Student: Which surface of the target does the binder cover? The target is a restriction system protein from Alphaproteobacteria, possibly just one domain of it: MAIRDVQTLMLPVLREAAADEVRIGDVVERLTNNFHLTSEERSHLLPSGRQTTFANRVHWAKSYLGKAGIVELTRRAHFRITARGREVLAQPPDRIDIKYLTRFPEF

The starting binder is a nanobody: QVQLQESGGGLVQAGGSLRLSCAASGSTVSRYGIGWYRQAPGKQRELVAVIIEGITAYADSVKGRFTISRDNAKNTVYLQMDSLRPEDTAVYYCNAFGPFGGGPQYWGQGTQVTVSS

The two are predicted to dock like this:
């Protein structure tokens, strides 16, 4: 089963944060639905058993957007788009991958 | 908090190979995205390779020649460098970044790689 990887999730995660502050758990739920994950994909767990693989990848996608200064933490489990993130969305690449992020000095 | 120590640098002839190691202590390396960066004299530090949960990416200048890998049992990340060129000469640094964004980065002290022509 192919589960969406971190590099395909960064742009969708950024789009979810474009209008207002968002909670990471809500982003996970919305993207789970939007990507039409199969029952197996929805329930697939990391070896620890504590988190689904998809949720983990959404968290990493958010983390790397943050490392690049494209989103920022606002409060516990919440984040929002930065001015840099709005510039990215004004002329978005086909996807935000790790190579794309190297253009930003913080990354 | 994690502490990183690079090793494996040295002098090598062009076309040769080296394997760098980034040994982590104080935390498990698998909790982090791990990157190798390099800085040549008079140049800015640049990303060479990164590994996050088995996903890898490389700078265009090293793609096909360098391979990043992780050994969780040894708590160590490796950079295998093949087909080395004089322009690969630099101090190589290991970097760890956590999953929660905006948190601190951790850096090793670096290991010198010198490629002679």
């Amino acid at each position: 089963m192919a589960i969406r990887d971190v590099q395909t999730l960064m742009l969708p995660v950024l789009r979810e944060a474009a209008a207002d502050e968002v909670r990471i758990g809500d982003v996970v739920e919305r993207l789970t639905n939007n990507f039409h994950l199969t029952s197996e994909e929805r329930s697939h767990l990391l070896p620890s058993g504590r988190q689904t693989t998809f949720a983990n990848r959404v968290h990493w996608a958010k983390s790397y957007l943050g490392k690049a200064g494209i989103v920022e933490l606002t409060r516990r489990a919440h984040f929002r788009i930065t001015a840099r993130g709005r510039e990215v969305l004004a002329q978005p690449p086909d996807r935000i991958d790790i190579k794309y992020l190297t253009r930003f000095p913080e990354f | 908090q994690v502490q990183l120590q690079e090793s494996g640098g040295g002098l090598v002839q062009a076309g040769g190979s080296l394997r760098l190691s980034c040994a982590a202590s104080g935390s498990t390396v698998s909790r982090y995205g791990i990157g190798w960066y390099r800085q040549a004299p008079g140049k800015q530090r640049e990303l060479v390779a990164v590994i996050i949960e088995g996903i890898t990416a490389y700078a265009d200048s090293v793609k096909g020649r360098f391979t990043i890998s992780r050994d969780n049992a040894k708590n160590t990340v490796y950079l295998q460098m093949d087909s080395l060129r004089p322009e690969d000469t630099a101090v190589y640094y290991c970097n760890a970044f956590g999953p929660f964004g905006g948190g601190p980065q951790y850096w090793g002290q670096g290991t010198q790689v010198t490629v002679s022509s």

Tutor: It covers a largely helical face. The target presents Trp60, Ser63, Tyr64 and Lys67 along one helix, with Val6, Ile98 and Lys99 on other helices. Numbering runs sequentially along each chain, without an antibody scheme. All the structures and binding effects we discuss are predicted, not measured. Each design is compared with its parent, the best design so far.

Student: What does G33P/F97I/G101V do?

Tutor: Computed binding drops sharply. In the parent, CDR1 Gly33 grazes target Trp60, while in CDR3 Phe97 packs against target Tyr64 and Lys67 and the Gly101 backbone hydrogen-bonds to target Ser63. No reliable pose emerges for the mutant. Replacing two flexible glycines may strain the loops, but no mutation is isolated.

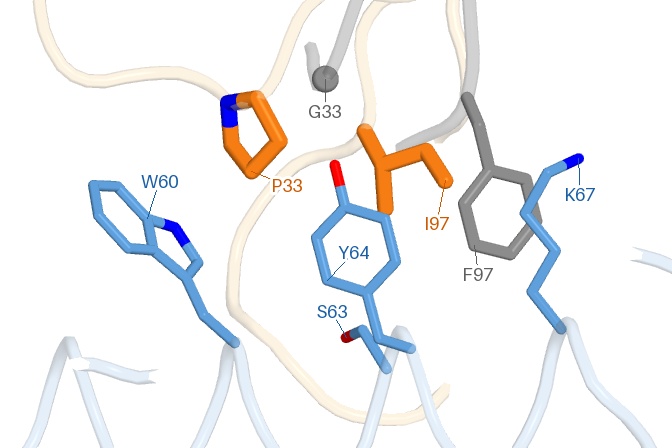
F97I and G33P near target Trp60, Tyr64 and Lys67, with old side chains gray, new ones orange and target residues blue. Each close-up shows one of several predicted models, with close polar atoms joined by dashes; the text goes by what most predictions agree on, which may be fewer bonds.

Student: And G33S/G98S/G101K?

Tutor: Computed binding holds about level, so the parent stays. Ser33 packs against target Trp60 and Tyr64 and hydrogen-bonds to the tyrosine. In CDR3, however, binder positions 98 and 101 lose their backbone hydrogen bonds to target Ser63. The gains and losses may cancel.

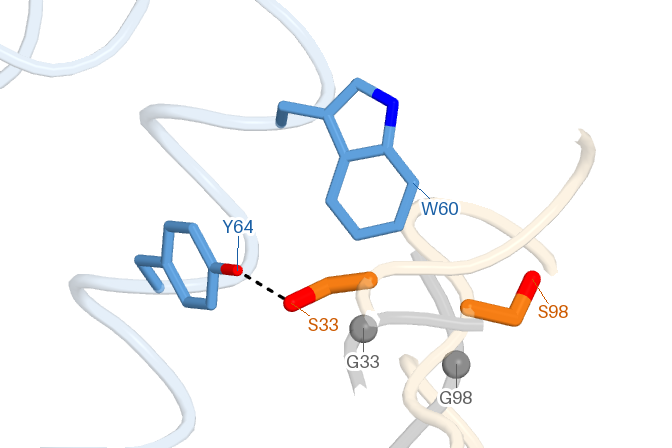
G33S and G98S with target Trp60 and Tyr64.

Student: How does G33R/I55M/F97I fare?

Tutor: It brings a large fall in computed binding and leaves no trustworthy pose. CDR2 Ile55 rests on target Val6 in the parent. Methionine keeps that position nonpolar, so a long arginine near target Trp60 and the loss of the Phe97 ring are plausible suspects, though unproven.

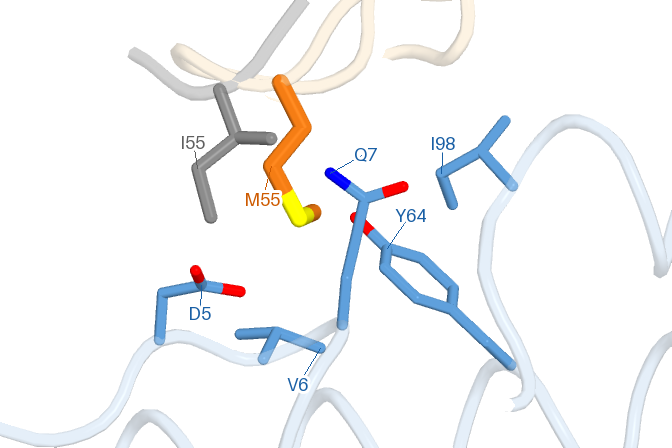
I55M with target Val6, Gln7, Tyr64 and Ile98.

Student: What about G33T/I52M/G101K?

Tutor: Computed binding goes down, and the pose is uncertain. The parent's Ile52, in CDR2, lies against target Trp60 and Tyr64. Since G101K also appears in the level design, I suspect the branched threonine or longer methionine fits poorly beside those rings.

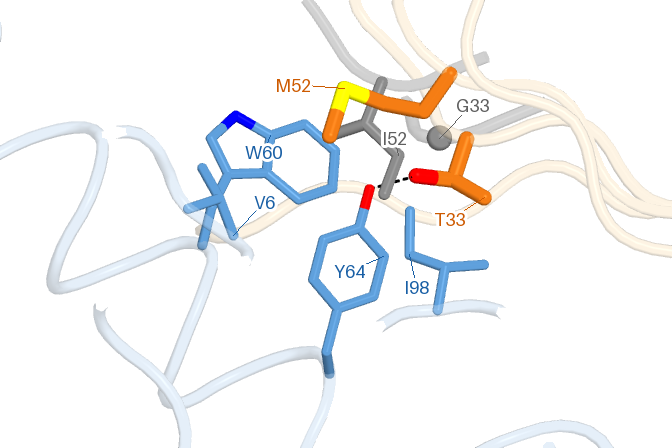
I52M and G33T with target Val6, Trp60 and Tyr64.

Student: What happens with I52T?

Tutor: Computed binding goes up, and this becomes the parent. Threonine keeps the packing on target Trp60 and Tyr64 and adds a hydrogen bond to Tyr64, plausibly because it pairs isoleucine's branched shape with a hydroxyl. Binder Ile55 also gains packing on target Tyr64 and Ile98, and framework Tyr37 on target Phe107.

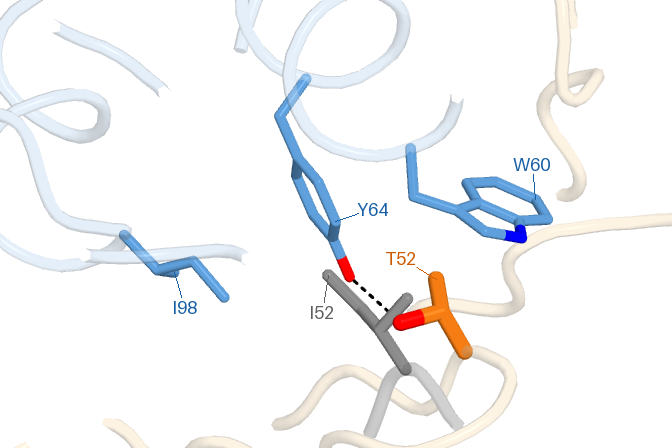
I52T with target Trp60, Tyr64 and Ile98.

Student: Where does E53F/F100E/G101T lead?

Tutor: To lower computed binding. CDR2 position 53 moves from target Leu46 to Asn56 and Trp60. Thr101 hydrogen-bonds to target Lys62 and packs on Val71, Glu72 and Leu73. But CDR3 positions 100 and 101 give up the parent's backbone bonds to target Ser63, and binder Asn95 loses its bond to target Lys67. The new contacts apparently fail to compensate.

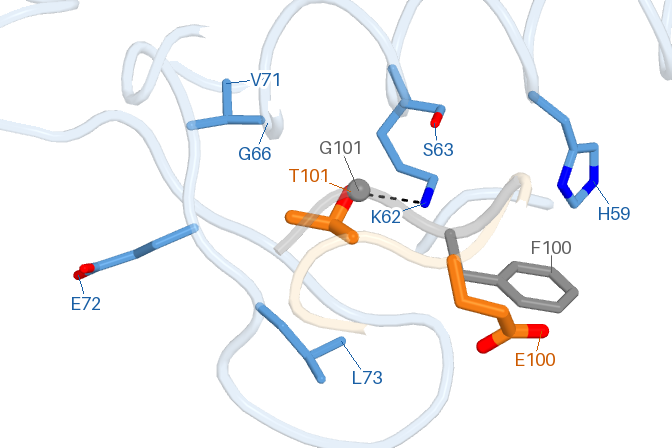
G101T and F100E with target Lys62, Ser63, Val71, Glu72 and Leu73.

Student: And N95D/F97L/G98A?

Tutor: Computed binding falls steeply, with no dependable pose. These mutations alter the CDR3 stretch where Asn95 bonds to target Lys67, Phe97 packs on Trp60, Tyr64 and Lys67, and Gly98 skims Trp60 and Ser63. An aspartate could attract the lysine, but any such benefit is invisible here.

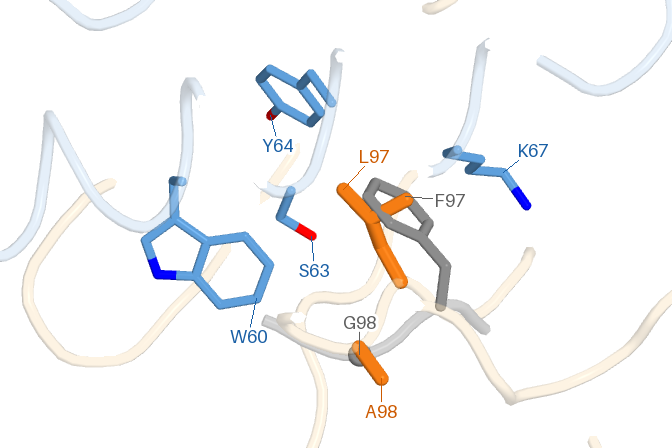
F97L and G98A with target Trp60, Ser63, Tyr64 and Lys67.

Student: What does F97L do alone?

Tutor: It sends computed binding far down, again without a credible pose. This mutation could therefore account for the previous result by itself. In this parent, the smaller leucine presumably cannot replace the broad ring lying across target Trp60, Tyr64 and Lys67.

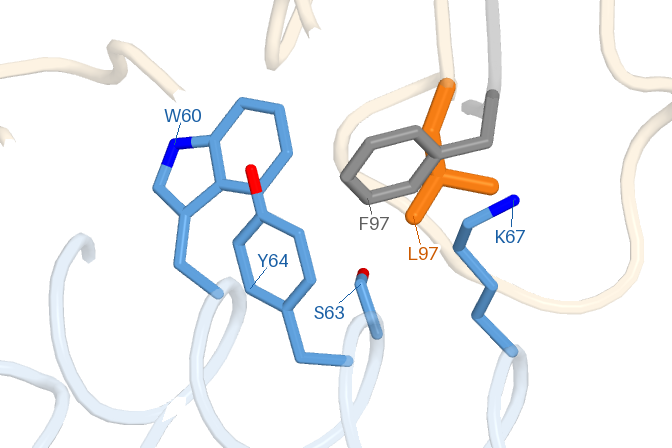
F97L with target Trp60, Tyr64 and Lys67.

Student: How about G33S/G98I/G101T?

Tutor: The loss of computed binding is large, and the binder cannot be placed reliably. Serines at binder positions 33 and 98 were tolerated together in the earlier parent. A bulky isoleucine at 98 may crowd target Trp60 and Ser63, though Thr101 could also disturb the backbone bond to Ser63.

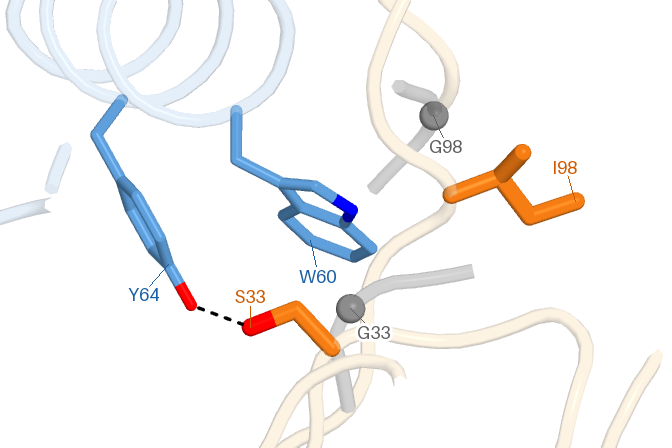
G33S and G98I with target Trp60 and Tyr64.

Student: What comes of E53R/G98R/G101R?

Tutor: Computed binding plunges, and no convincing pose remains. Arginines replace the glutamate touching target Leu46 and two glycines beside target Ser63. With Arg57, Lys62 and Lys67 on that target helix, charge repulsion is a reasonable guess, as is crowding.

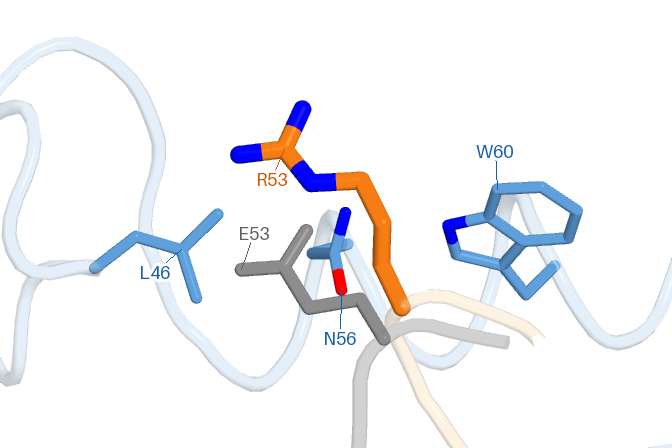
E53R with target Leu46, Asn56 and Trp60.

Student: And E53V/F97L/F100L?

Tutor: Here computed binding is much lower. Leu97 packs on target Trp60, Ser63, Tyr64 and Lys67, but Val53 only brushes Leu46 and Asn56, and Leu100 lacks the backbone bond to Ser63. Binder Thr52 also loses its hydrogen bond to target Tyr64. Leucine can evidently reach the helix while the surrounding interface loosens.

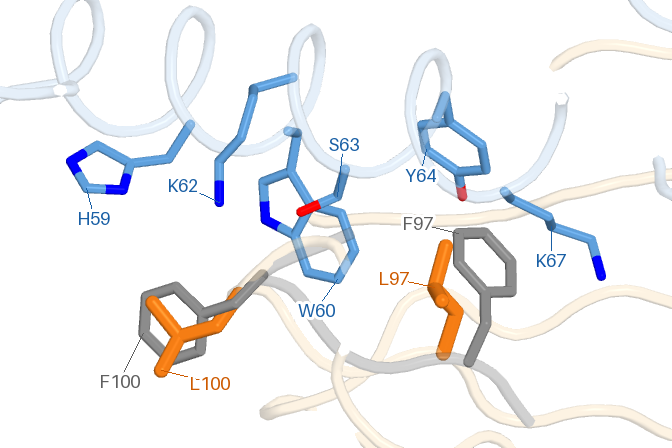
F97L and F100L with target Trp60, Ser63, Tyr64 and Lys67.

Student: What is the effect of R31Q/I55Y/F97V?

Tutor: A steep decline in computed binding, with the pose unresolved. CDR1 Arg31 hardly touches target Trp60 in the parent, whereas Ile55 packs among target Gln7, Tyr64 and Ile98. Tyrosine may be too large there, and valine too small to replace Phe97.

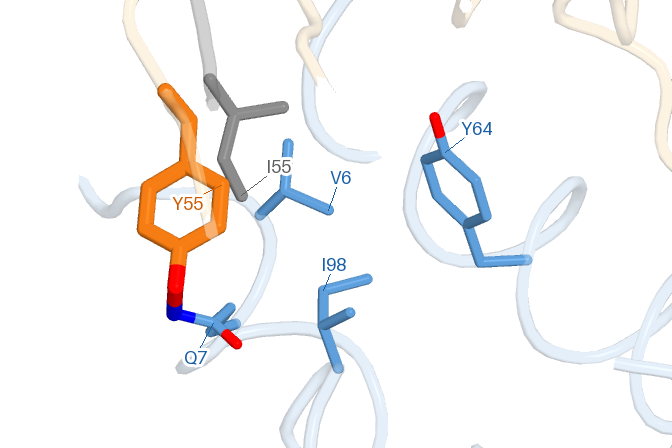
I55Y with target Val6, Gln7, Tyr64 and Ile98.

Student: What does A57V give?

Tutor: Computed binding rises, so the mutation joins I52T in the parent. This CDR2 position packs on target Ile98 before and after, and valine's extra methyl groups probably fit that nonpolar side chain more snugly. The gain comes even though binder Pro99 loses its packing on target Trp60.

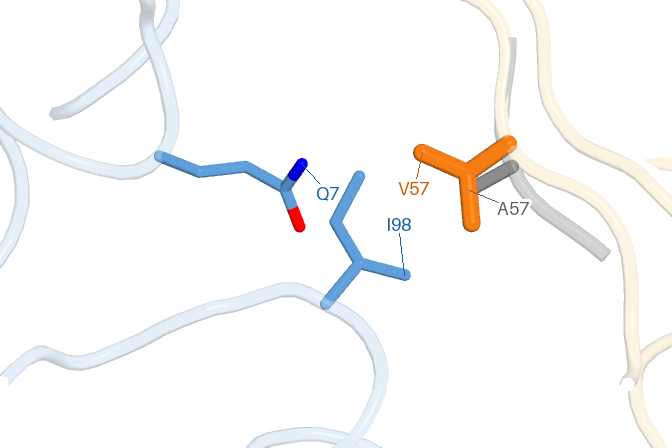
A57V with target Gln7 and Ile98.

Student: How does E53I/I55T/G101L turn out?

Tutor: Computed binding goes down heavily, and no pose is well supported. Isoleucine cannot make Glu53's side-chain hydrogen bond to target Asn56, and threonine offers less nonpolar surface to target Gln7 and Tyr64. Leucine adds bulk where Gly101 skirts target Lys62, Ser63, Gly66 and Leu73. Any of these could contribute.

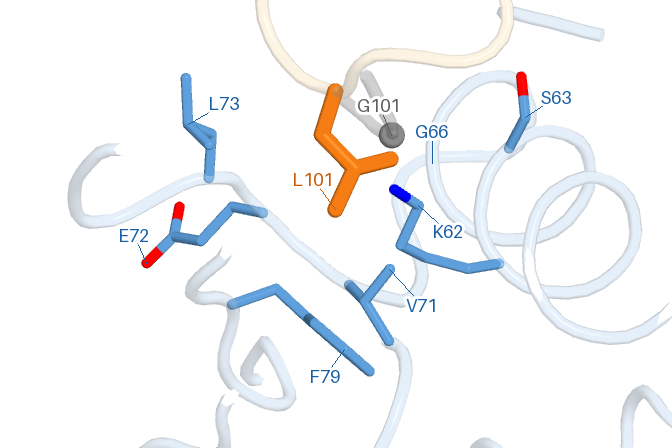
G101L with target Lys62, Ser63, Gly66 and Leu73.

Student: And T52I/F97L/G101E?

Tutor: Computed binding goes up, making this the parent. Restored Ile52 packs on target Trp60 and Tyr64 without threonine's hydrogen bond. Leu97 keeps the packing on target Tyr64 and Lys67, adds Ser63, and bonds through its backbone to Trp60. Glu101 reaches target Arg76 and hydrogen-bonds to the Ala77 backbone. Elsewhere, binder Glu53 gains a salt bridge to target Arg57, while binder Tyr37 leaves target Phe107 and packs on Lys67 instead of bonding to it.

F97L alone was predicted to be very costly in an earlier parent, so its effect seems to depend on its neighbors. Credit belongs to the combination.

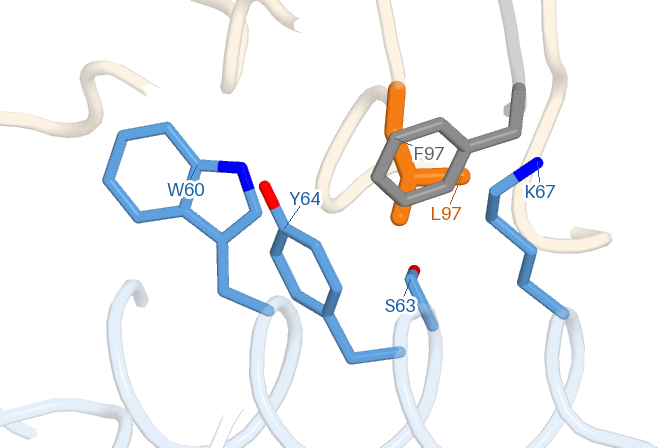
F97L with target Trp60, Ser63, Tyr64 and Lys67.

Student: What happens with G33L?

Tutor: Computed binding drops a long way. Glycine only grazes target Trp60 and Tyr64, whereas leucine packs on Tyr64, Lys67 and Phe107 in a shifted pose. Binder Ile52 comes off target Tyr64, and binder Val50 off target Ile98. The likely reading is that leucine does not fit the original arrangement and displaces the binder.

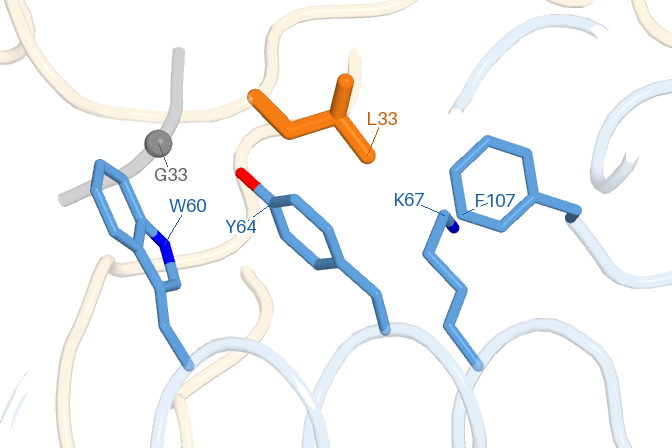
G33L with target Trp60, Tyr64, Lys67 and Phe107.

Student: What about R31D/G54D/P104A?

Tutor: Computed binding increases, and all three mutations carry forward. Position 31 still just brushes target Trp60, and neither CDR2 position 54 nor CDR3 position 104 makes a steady contact before or after. Binder Pro99 gains a backbone hydrogen bond to target Lys62. Direct contacts explain little, though added negative charge may suit this basic surface, or the loop may settle differently.

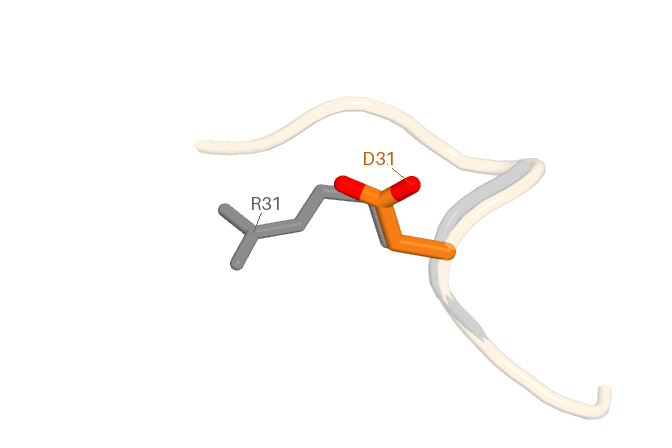
R31D, with no target residue close enough to be drawn.

Student: How does Y32H fare?

Tutor: It lowers computed binding, so the parent stays. Tyrosine and histidine at this CDR1 position both make only glancing contact with target Trp60. The contacts do not explain the loss, although tyrosine might help support the binder's loops.

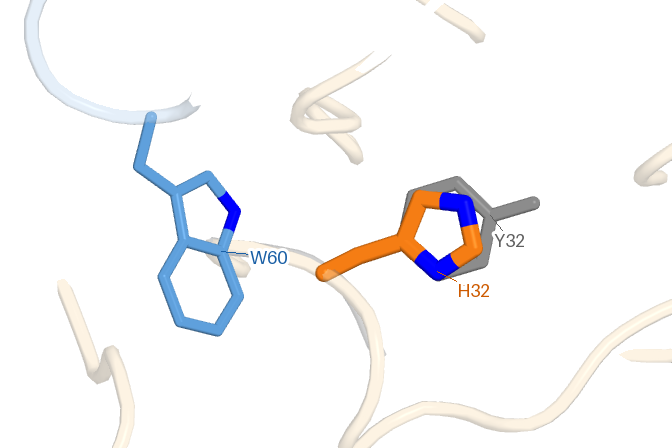
Y32H with target Trp60.

Student: And I52R?

Tutor: Computed binding goes sharply down. Arginine still packs on target Val6, Trp60 and Tyr64, but binder Glu53 loses its packing on target Arg57 and Trp60, and binder Val50 loses target Ile98. New contacts from binder Leu47 to target Phe107 and binder Val57 to target Lys99 apparently cannot compensate. A long, charged side chain probably unsettles this nonpolar patch.

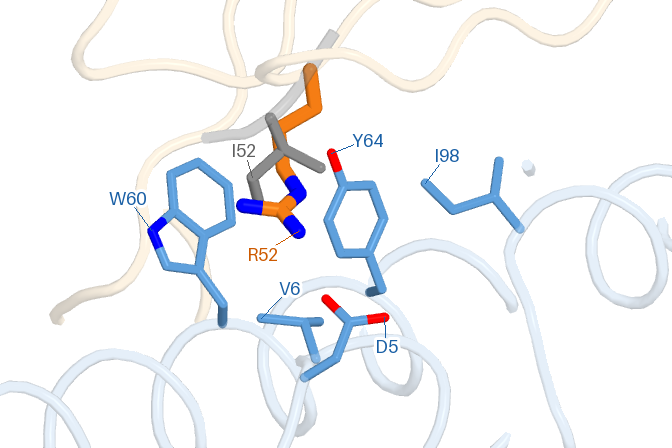
I52R with target Val6, Trp60 and Tyr64.

Student: Which design is best overall?

Tutor: The one carrying R31D/G54D/A57V/F97L/G101E/P104A, with position 52 back at isoleucine. Its computed binding is far above the start's, and its interface is confidently predicted: QVQLQESGGGLVQAGGSLRLSCAASGSTVSDYGIGWYRQAPGKQRELVAVIIEDITVYADSVKGRFTISRDNAKNTVYLQMDSLRPEDTAVYYCNALGPFEGGAQYWGQGTQVTVSS

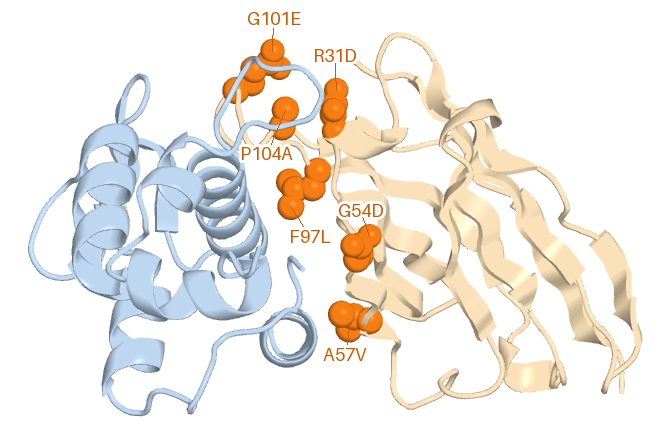
The final complex, with the target pale blue, the binder pale orange and side chains that differ from the start as orange spheres.

Student: So what does this target want from a binder?

Tutor: The predictions favor compact, mostly nonpolar packing around target Trp60 and Tyr64. Binder position 52 suits isoleucine or threonine. Position 97 needs a sizable hydrophobic group against target Tyr64 and Lys67, either phenylalanine or, with suitable accompanying mutations, leucine. Binder Val50 and Val57 cover target Ile98, and binder Ile55 rests on target Asp5 and Gln7.

Around that core, the predictions favor a CDR3 backbone that can hydrogen-bond to target Lys62 and Ser63, as binder Gly98 and Pro99 do between them, with binder Phe100 against target His59. Binder Tyr37 and Gln105 engage target Lys67. Acidic residues suit the basic edges, with binder Glu53 pairing with target Arg57 and framework Asp60 with target Lys99.

They disfavor bulk at binder position 33, arginine at 52 and histidine in place of Tyr32. Large residues at binder position 98 and clusters of added positive charge also look unfavorable, although that evidence comes only from combined mutations.